Designing a helical minibinder against PhoU

The target is the phosphate-specific transport system accessory protein PhoU from Betaproteobacteria, possibly one domain of it: MEHTSKQFEQELEAIRSTLLAMGGIVETQLERALEAIASGDRALVDAVVREDKRVNVMQMDIDRMGMETIAKRQPAAVDLRQILCTMQAANDLERIGDEIKKIAERAQQFQTNERFQSLRLNEVKHIGTLVTSMLKEALNAFARLDVIAAGEVIGRDSAVDEEFERIMRLLVTYMMEDPRAISAGIDVAFLAKAIERVADHTKNISEYVIHIVQGRDPRHAKSKL

The starting binder has 63 residues: MKEEIKKEIKELEKHIEILEKFLEEIPDDDDLKSDKGFRELKKESKKMIEGFREEIKELKKLL

Co-folded model of the target and the binder:
Amino acid sequence: MEHTSKQFEQELEAIRSTLLAMGGIVETQLERALEAIASGDRALVDAVVREDKRVNVMQMDIDRMGMETIAKRQPAAVDLRQILCTMQAANDLERIGDEIKKIAERAQQFQTNERFQSLRLNEVKHIGTLVTSMLKEALNAFARLDVIAAGEVIGRDSAVDEEFERIMRLLVTYMMEDPRAISAGIDVAFLAKAIERVADHTKNISEYVIHIVQGRDPRHAKSKL
Amino acid sequence: MKEEIKKEIKELEKHIEILEKFLEEIPDDDDLKSDKGFRELKKESKKMIEGFREEIKELKKLL
Repeated sequence: MEHTSKQFEQELEAIRSTLLAMGGIVETQLERALEAIASGDRALVDAVVREDKRVNVMQMDIDRMGMETIAKRQPAAVDLRQILCTMQAANDLERIGDEIKKIAERAQQFQTNERFQSLRLNEVKHIGTLVTSMLKEALNAFARLDVIAAGEVIGRDSAVDEEFERIMRLLVTYMMEDPRAISAGIDVAFLAKAIERVADHTKNISEYVIHIVQGRDPRHAKSKL
Repeated sequence: MKEEIKKEIKELEKHIEILEKFLEEIPDDDDLKSDKGFRELKKESKKMIEGFREEIKELKKLL
């Protein structure tokens, strides 16, 4: 028997607020990593790598708080879904942090290859903007448990996929036409893939919002297409 | 003239090395292996390596 709904509600809020704080850090790190590519600022890269440690600790804290609350309260229905999905969202945020770190580390490699400046900046900036917007909206949807907003984020994944495929086609053509651009082309391919992976994890976070509220996995409905 | 040929061979060998390193990274990542864009880049990278090796072979005949 649960002792008080007040104490349980405080535990749920602590888990939720930690996830949202973690999300804010990850949003800032994505912006810094993308800016580091454009500016070549090494301090931004260092800050991203340093802050990734905080993200990892926060993910572990959410897991610990979630497991302790489940063991102590034995929650059911919506409350259990909320705890489990928040722990899953924390895992996806930690993976986004890992991809952001890869993005930042690639920024140093771009400093030595001026051949990709114009193409790299335009195409990378565009897909980066799409994914940054998706992440912000996914976290807002999670904060409010807004199923409609979450569905809209899920729907935007196809635009990221299309932009990624366009980048890959351009890179192949450029590398074939100018062998001196091969090194830069490979770097941009991995960079674009890291950004696309952020979008994939962002989509997962939005799918957890739907699962919390409706009790069903929207990925199952889409996978039948 | 021979020094320019040697320089070009060295450049082509560098391109091959970069592409081979890239091809080694793909098998370690299931997501990259299934990615349509990376599969195409892998295919074209192998073709580029073959083309560069043939070009090196022809340039060595001039030494």

The site is a helical surface of PhoU. Much of it is hydrophobic, formed by Phe164, Met168, Val172, Met175, Met176, Pro179, Ile182, Ile186, Ala189 and Phe190. Arg180 and Ser183 lie at one end, while Glu165, Lys193, Glu196 and Arg197 make a charged edge toward the other. The binder covers the hydrophobic part with helices 1 and 3, and meets the charged edge with helix 2 and its flanking loops. Below, residues numbered up to 63 are the binder's, and higher numbers are the target's.

All structures and changes in binding described here are computed, and none has been measured. Each round makes substitutions in the parent, the best design so far, and is compared with it.

Round 1. With L19F and E44D, the modelled interface deteriorates sharply. In the parent, Leu19 rests against the target's Ile182 and Glu44 against Val172. The variant has no reliable placement, so its contacts cannot be read. A phenyl ring may crowd the space that leucine fills, and aspartate brings its charge closer to the backbone, but either could be responsible.

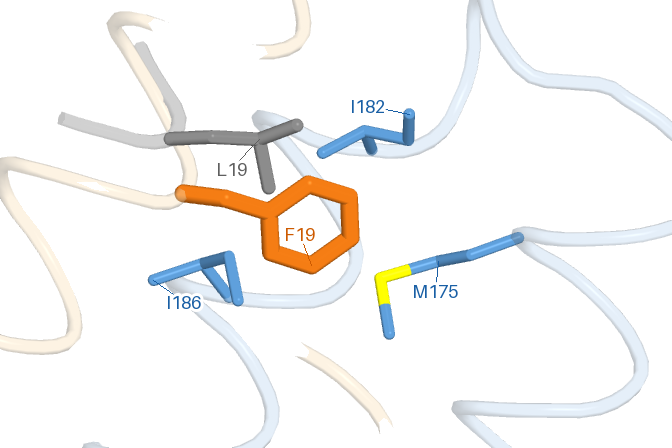
L19F near the target's Met175, Ile182 and Ile186, with the old side chain gray, the new one orange and target residues blue. Each close-up shows one of several predicted models, with close polar atoms joined by dashes; only those that persist from model to model count as bonds in the text.

Round 2. H15M with F22M gives a large predicted loss. His15 lies against the target's Pro179 and Ile182, and Phe22 covers Ile186 and Phe190. With methionine at both positions, the binder finds no convincing pose. Flexible chains may be poor replacements for flat rings on this surface, and the starting design remains the parent.

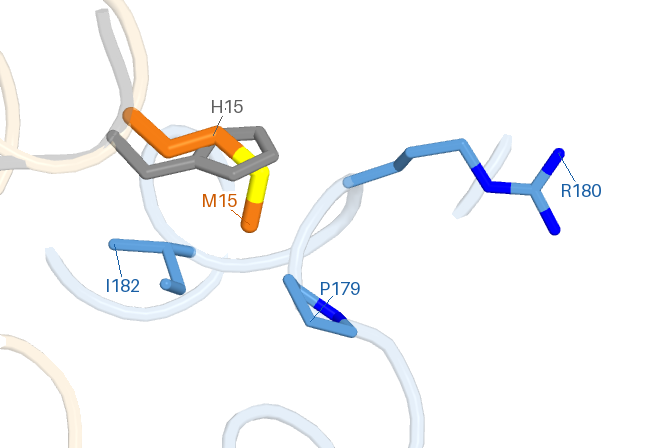
H15M, overlaid on the parent's pose, with the target's Pro179, Arg180 and Ile182.

Round 3. The variant carrying G37F and F52T is expected to be a far weaker binder. Gly37 only grazes the target's Met168, while Phe52 sits on Pro179 and Ile182. The pair adds bulk where there was no side chain and removes it from a hydrophobic contact. The resulting pose is too uncertain to show which matters more.

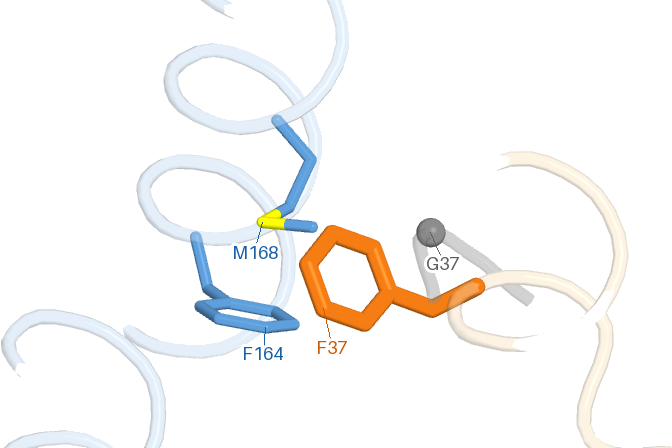
G37F, overlaid on the parent's pose, with the target's Phe164 and Met168.

Round 4. Predicted affinity is lower with L32F and F38Y. Leu32 packs against the target's Phe190 and Lys193, whereas Phe32 makes no lasting contact. Tyr38 keeps Phe164, Met168 and Lys193 but loses Ala189 and Phe190, perhaps because its hydroxyl suits this largely nonpolar spot poorly. The salt bridge from Asp29 to Arg197 also breaks, and a new one from Lys33 to the target's Asp157 evidently does not compensate.

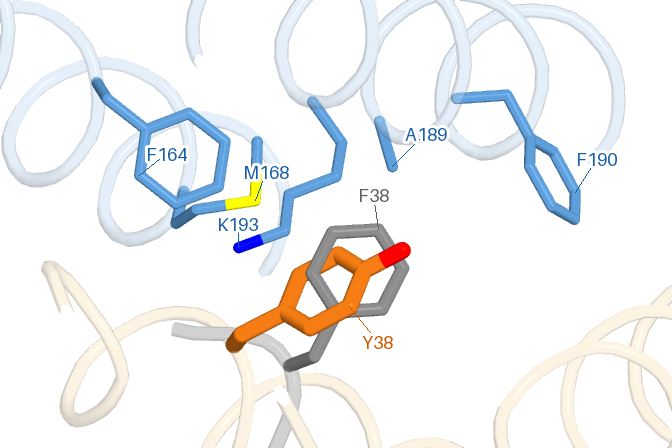
F38Y among the target's Phe164, Met168, Ala189, Phe190 and Lys193.

Round 5. With H15Y and E25Q, the modelled interface improves. Tyr15 keeps the histidine's contacts with the target's Pro179 and Ile182 and also reaches Arg180. Gln25 lies on Phe190 as Glu25 did, now without a charge. Wider coverage by the ring and a neutral neighbour for Phe190 are both plausible reasons. Both substitutions are carried forward in the new parent.

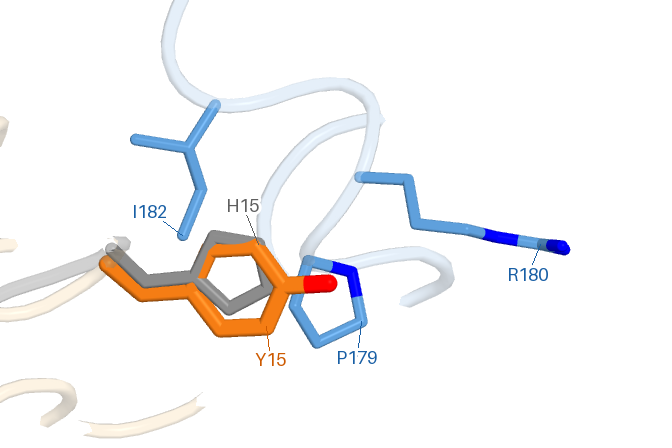
H15Y beside the target's Pro179, Arg180 and Ile182.

Round 6. F22L together with D35S is predicted to be very harmful. In the parent, Phe22 spans the target's Ile186 and Phe190, and Asp35 both touches Phe164 and forms a salt bridge with Lys193. The variant cannot be placed with confidence. Leucine offers less surface and serine has no charge, so packing and electrostatics may suffer together.

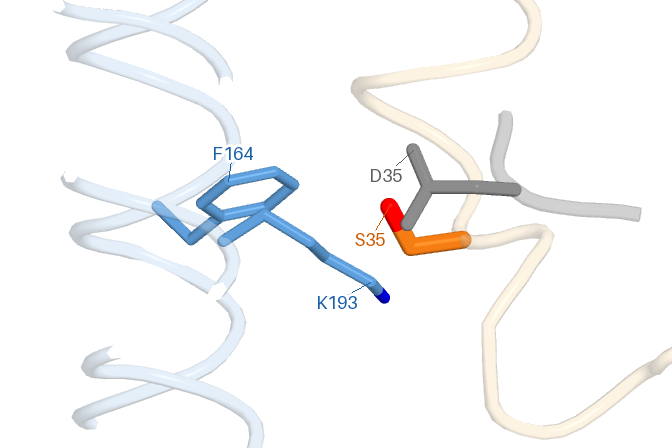
D35S with the target's Phe164 and Lys193.

Round 7. Q25I and K36Y bring a predicted loss. Ile25 still packs on the target's Phe190. Lys36 only brushes Glu165, and Tyr36 holds no stable contact. The clearest difference is elsewhere, as Asp31 loses its salt bridges to Lys193 and Arg197. This suggests that the substitutions shift helix 2 relative to the charged edge.

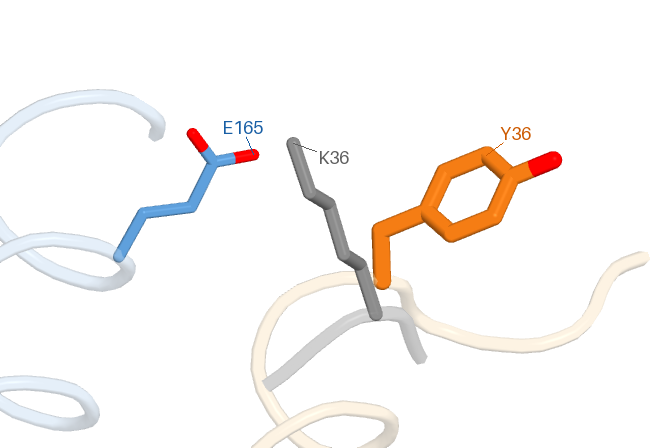
K36Y near the target's Glu165.

Round 8. Predicted affinity is much lower with I18H and D35W. His18 meets the target's Ser183 just as Ile18 does. Trp35, despite its size, only skims Lys193 and Arg197, giving up the aspartate's salt bridge and its contact with Phe164. Asp29 also separates from Arg197, and Asp31 from Lys193. Ser34 gains a backbone hydrogen bond to Lys193, apparently a poor exchange for the charge pairing.

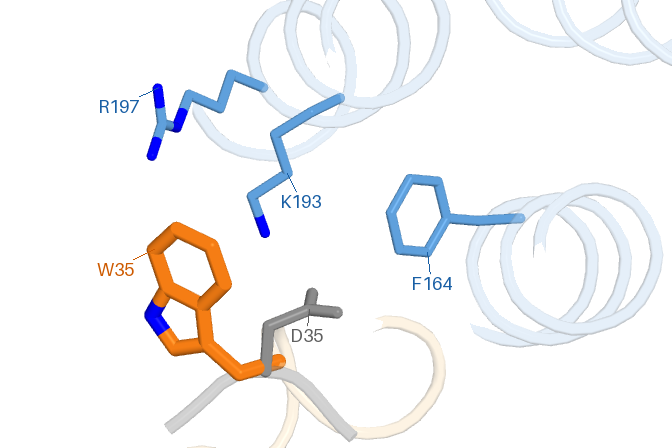
D35W with the target's Phe164, Lys193 and Arg197.

Round 9. The pair I18T and E44A yields a predicted gain. Thr18 keeps the contact with the target's Ser183 and adds Ile182, and its hydroxyl and methyl group may suit this mixed polar and nonpolar spot. Ala44 still touches Val172, without placing a carboxylate beside a hydrophobic residue. Their separate contributions are unknown. This variant becomes the parent, retaining Tyr15 and Gln25.

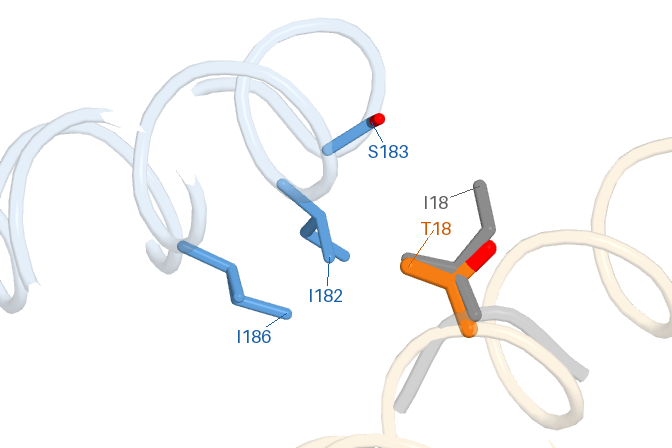
I18T beside the target's Ile182, Ser183 and Ile186.

Round 10. Combining K14G with D35S is expected to give a weaker binder. Position 14 has no steady contact with the target before or after, although glycine can destabilize a helix. Ser35 sits only loosely near Phe164 and Glu165, and the salt bridge to Lys193 is gone. Asp29 and Asp31 both lose Arg197, so the disturbance extends along the acidic segment.

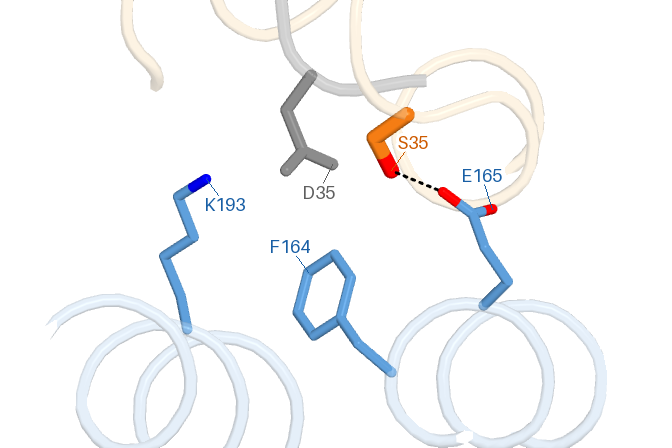
D35S near the target's Phe164, Glu165 and Lys193.

Round 11. The modelled interface deteriorates with E13Q and D35S. Neither Glu13 nor Gln13 engages the target, and here Ser35 does not either. Asp29 and Asp31 again release Arg197, and Leu32 comes off Lys193. Removing Asp35 does relieve an unfavourable approach to the target's Glu196, but the lost attractions seem to count for more.

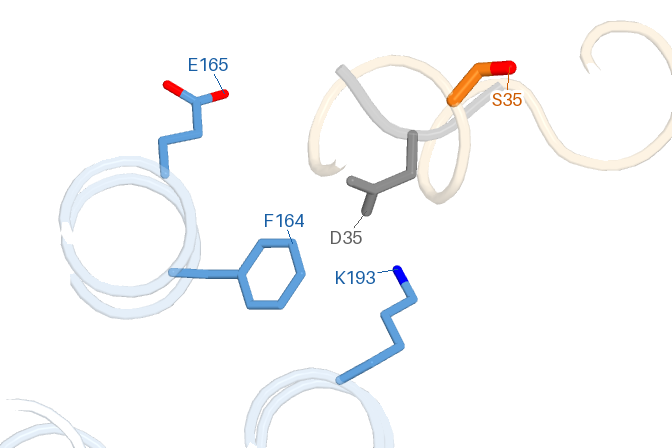
D35S with the target's Phe164, Glu165 and Lys193.

Round 12. E13Q with K60R is predicted to be harmless, with affinity about level with the parent, which is kept. Both positions stay clear of the target. Lys47 picks up Met176 and Asp35 no longer lies close to Glu196, to no evident benefit. Since E13Q is tolerated here, D35S is the likelier cause of the predicted loss in round 11.

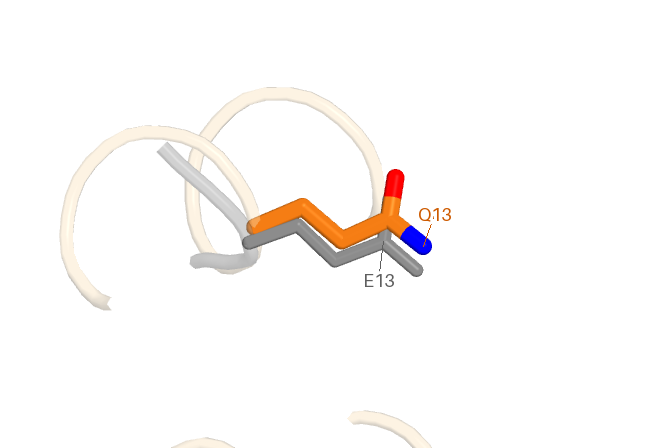
E13Q, with no target residue close enough to be drawn.

Round 13. F22L and D35S, now made in the parent containing Thr18 and Ala44, lower the predicted affinity, though less severely than in round 6. Leu22 still reaches the target's Ile186 and Phe190, but Ser35 hardly meets Lys193. Thr18 loses Ile182, Gln25 loses Phe190 and Asp29 loses Arg197. Helix 1 and the acidic segment both appear to sit less snugly.

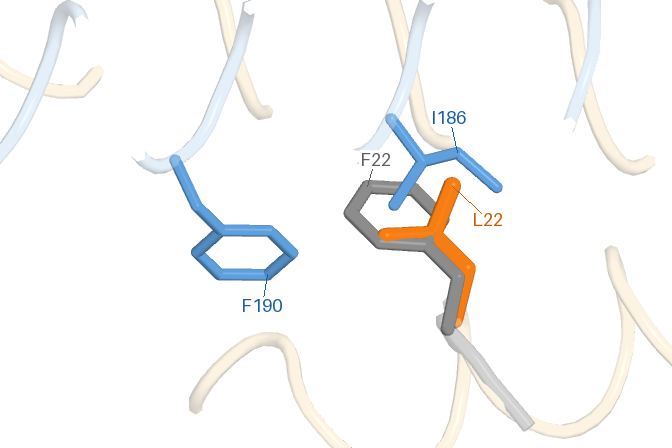
F22L against the target's Ile186 and Phe190.

Round 14. D31E with G37L produces a large predicted loss. Glutamate preserves the charge, yet Glu31 holds neither of the salt bridges that Asp31 makes with the target's Lys193 and Arg197. Leu37 gains packing on Phe164, Met168 and Lys193, while Asp29, Leu32 and Asp35 lose contacts. The leucine may wedge this region away from the target, or the longer acid may simply fit badly.

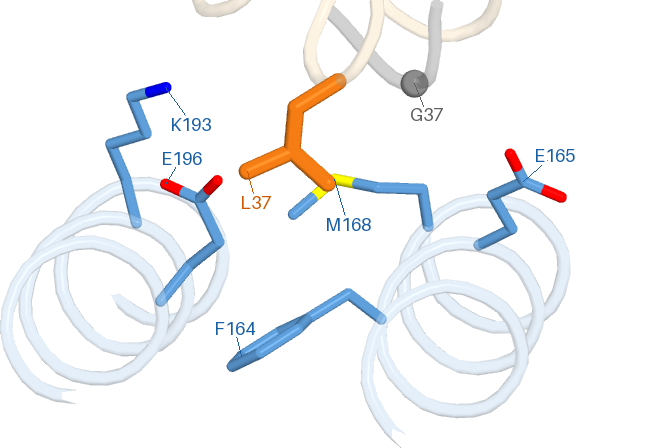
G37L among the target's Phe164, Glu165, Met168, Lys193 and Glu196.

Round 15. With L32Y and G37I, the design is expected to be a much weaker binder. Tyr32 adds the target's Arg197 to the leucine's contact with Lys193, and Ile37 packs against Glu165 and Met168. As in round 14, however, Asp29 loses Arg197 and Asp35 loses Phe164. The larger side chains seem to make their contacts at the expense of existing ones.

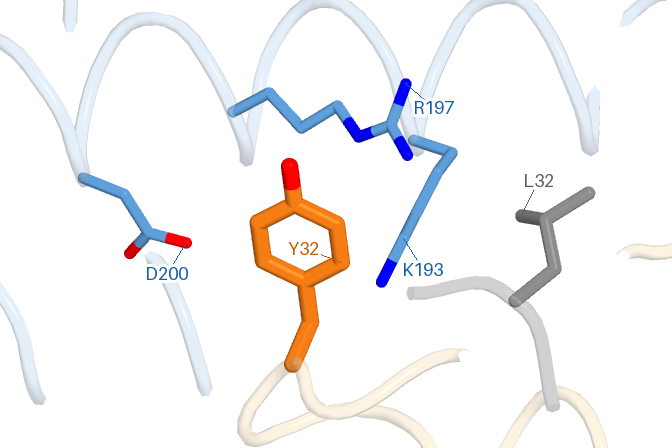
L32Y, with the parent overlaid on the new pose, near the target's Lys193, Arg197 and Asp200.

Round 16. K36E plus F52Y is predicted to be strongly harmful. Tyr52 covers the target's Pro179 and Ile182 as Phe52 does, so its contacts explain little. Glu36 loses the lysine's faint contact with Glu165, which may now repel it. As in round 7, replacing Lys36 coincides with Asp31 losing its salt bridges to Lys193 and Arg197.

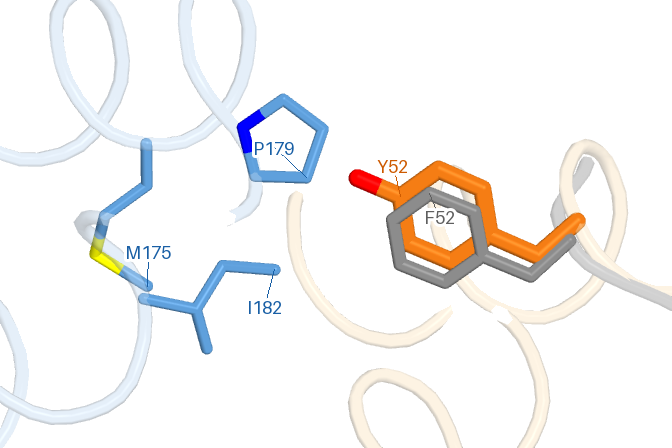
F52Y beside the target's Met175, Pro179 and Ile182.

Round 17. The modelled interface deteriorates greatly with K36S and L41A. Leu41 lies across the target's Met168, Val172 and Met175, whereas Ala41 scarcely reaches Met168 and Val172, probably leaving a gap in the hydrophobic centre. Ser36 forms a backbone hydrogen bond with Lys193, but Asp31 loses its salt bridge to that lysine and Asp29 parts from Arg197.

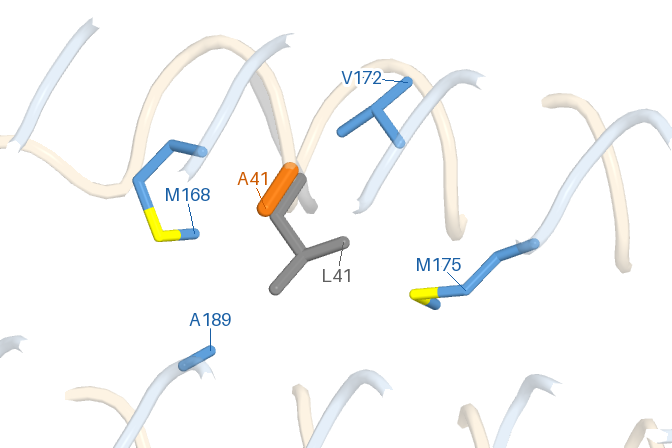
L41A with the target's Met168, Val172, Met175 and Ala189.

Round 18. Predicted affinity is far lower with Y15D and T18S. Asp15 retains only the target's Ile182, losing Pro179 and Arg180, and forms no salt bridge with the arginine. Ser18, lacking threonine's methyl group, makes only glancing contact with Ile182, Ser183 and Ile186. Ala44 also leaves Val172. The likely lesson is that this end of the site rewards nonpolar surface more than charge.

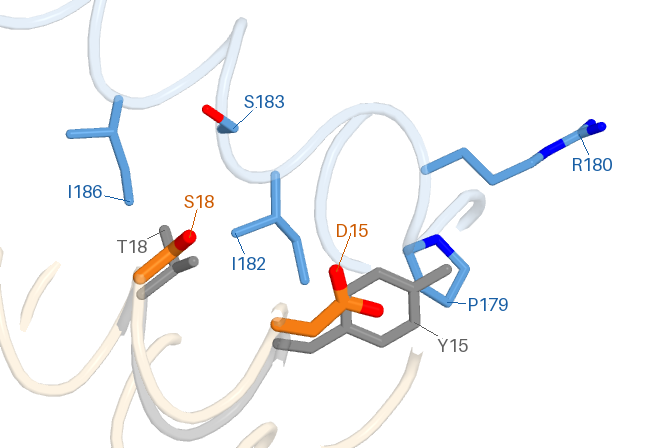
Y15D and T18S near the target's Pro179, Arg180, Ile182, Ser183 and Ile186.

The best design overall comes from round 9 and carries H15Y, I18T, E25Q and E44A. Its interface is modelled with confidence, and it is expected to be a stronger binder than the starting design.

Its sequence is: MKEEIKKEIKELEKYIETLEKFLEQIPDDDDLKSDKGFRELKKASKKMIEGFREEIKELKKLL

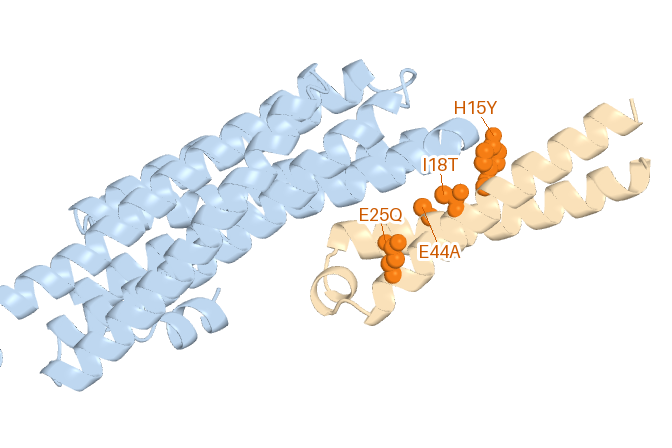
The final complex, with the target pale blue, the binder pale orange and side chains that differ from the start shown as orange spheres.

Because substitutions come in pairs, preferences at single positions are inferences. On the hydrophobic face, the predictions favor keeping the binder's Phe38 against Phe164, Met168, Ala189 and Phe190, Leu41 across Met168, Val172 and Met175, and Phe22 over Ile186 and Phe190. Leu19, Met48 and Phe52 gather around the target's Ile182, although Met48 is never varied. Around this centre, the predictions favor tyrosine at binder position 15 to cover Pro179 and Arg180, threonine at 18 beside Ile182 and Ser183, and uncharged Gln25 and Ala44 against Phe190 and Val172.

At the charged edge, they favor aspartates at binder positions 29, 31 and 35, facing the target's Lys193 and Arg197, supported by Leu32, Lys36 and Gly37. Loss of salt bridges here is the most frequent feature of designs with lower predicted affinity. The changes to avoid are removing Asp35, adding bulk at 32 or 37, replacing Lys36, and trimming the large side chains that cover the hydrophobic face. A new contact appears to be worth little if it displaces the acidic segment from Lys193 and Arg197.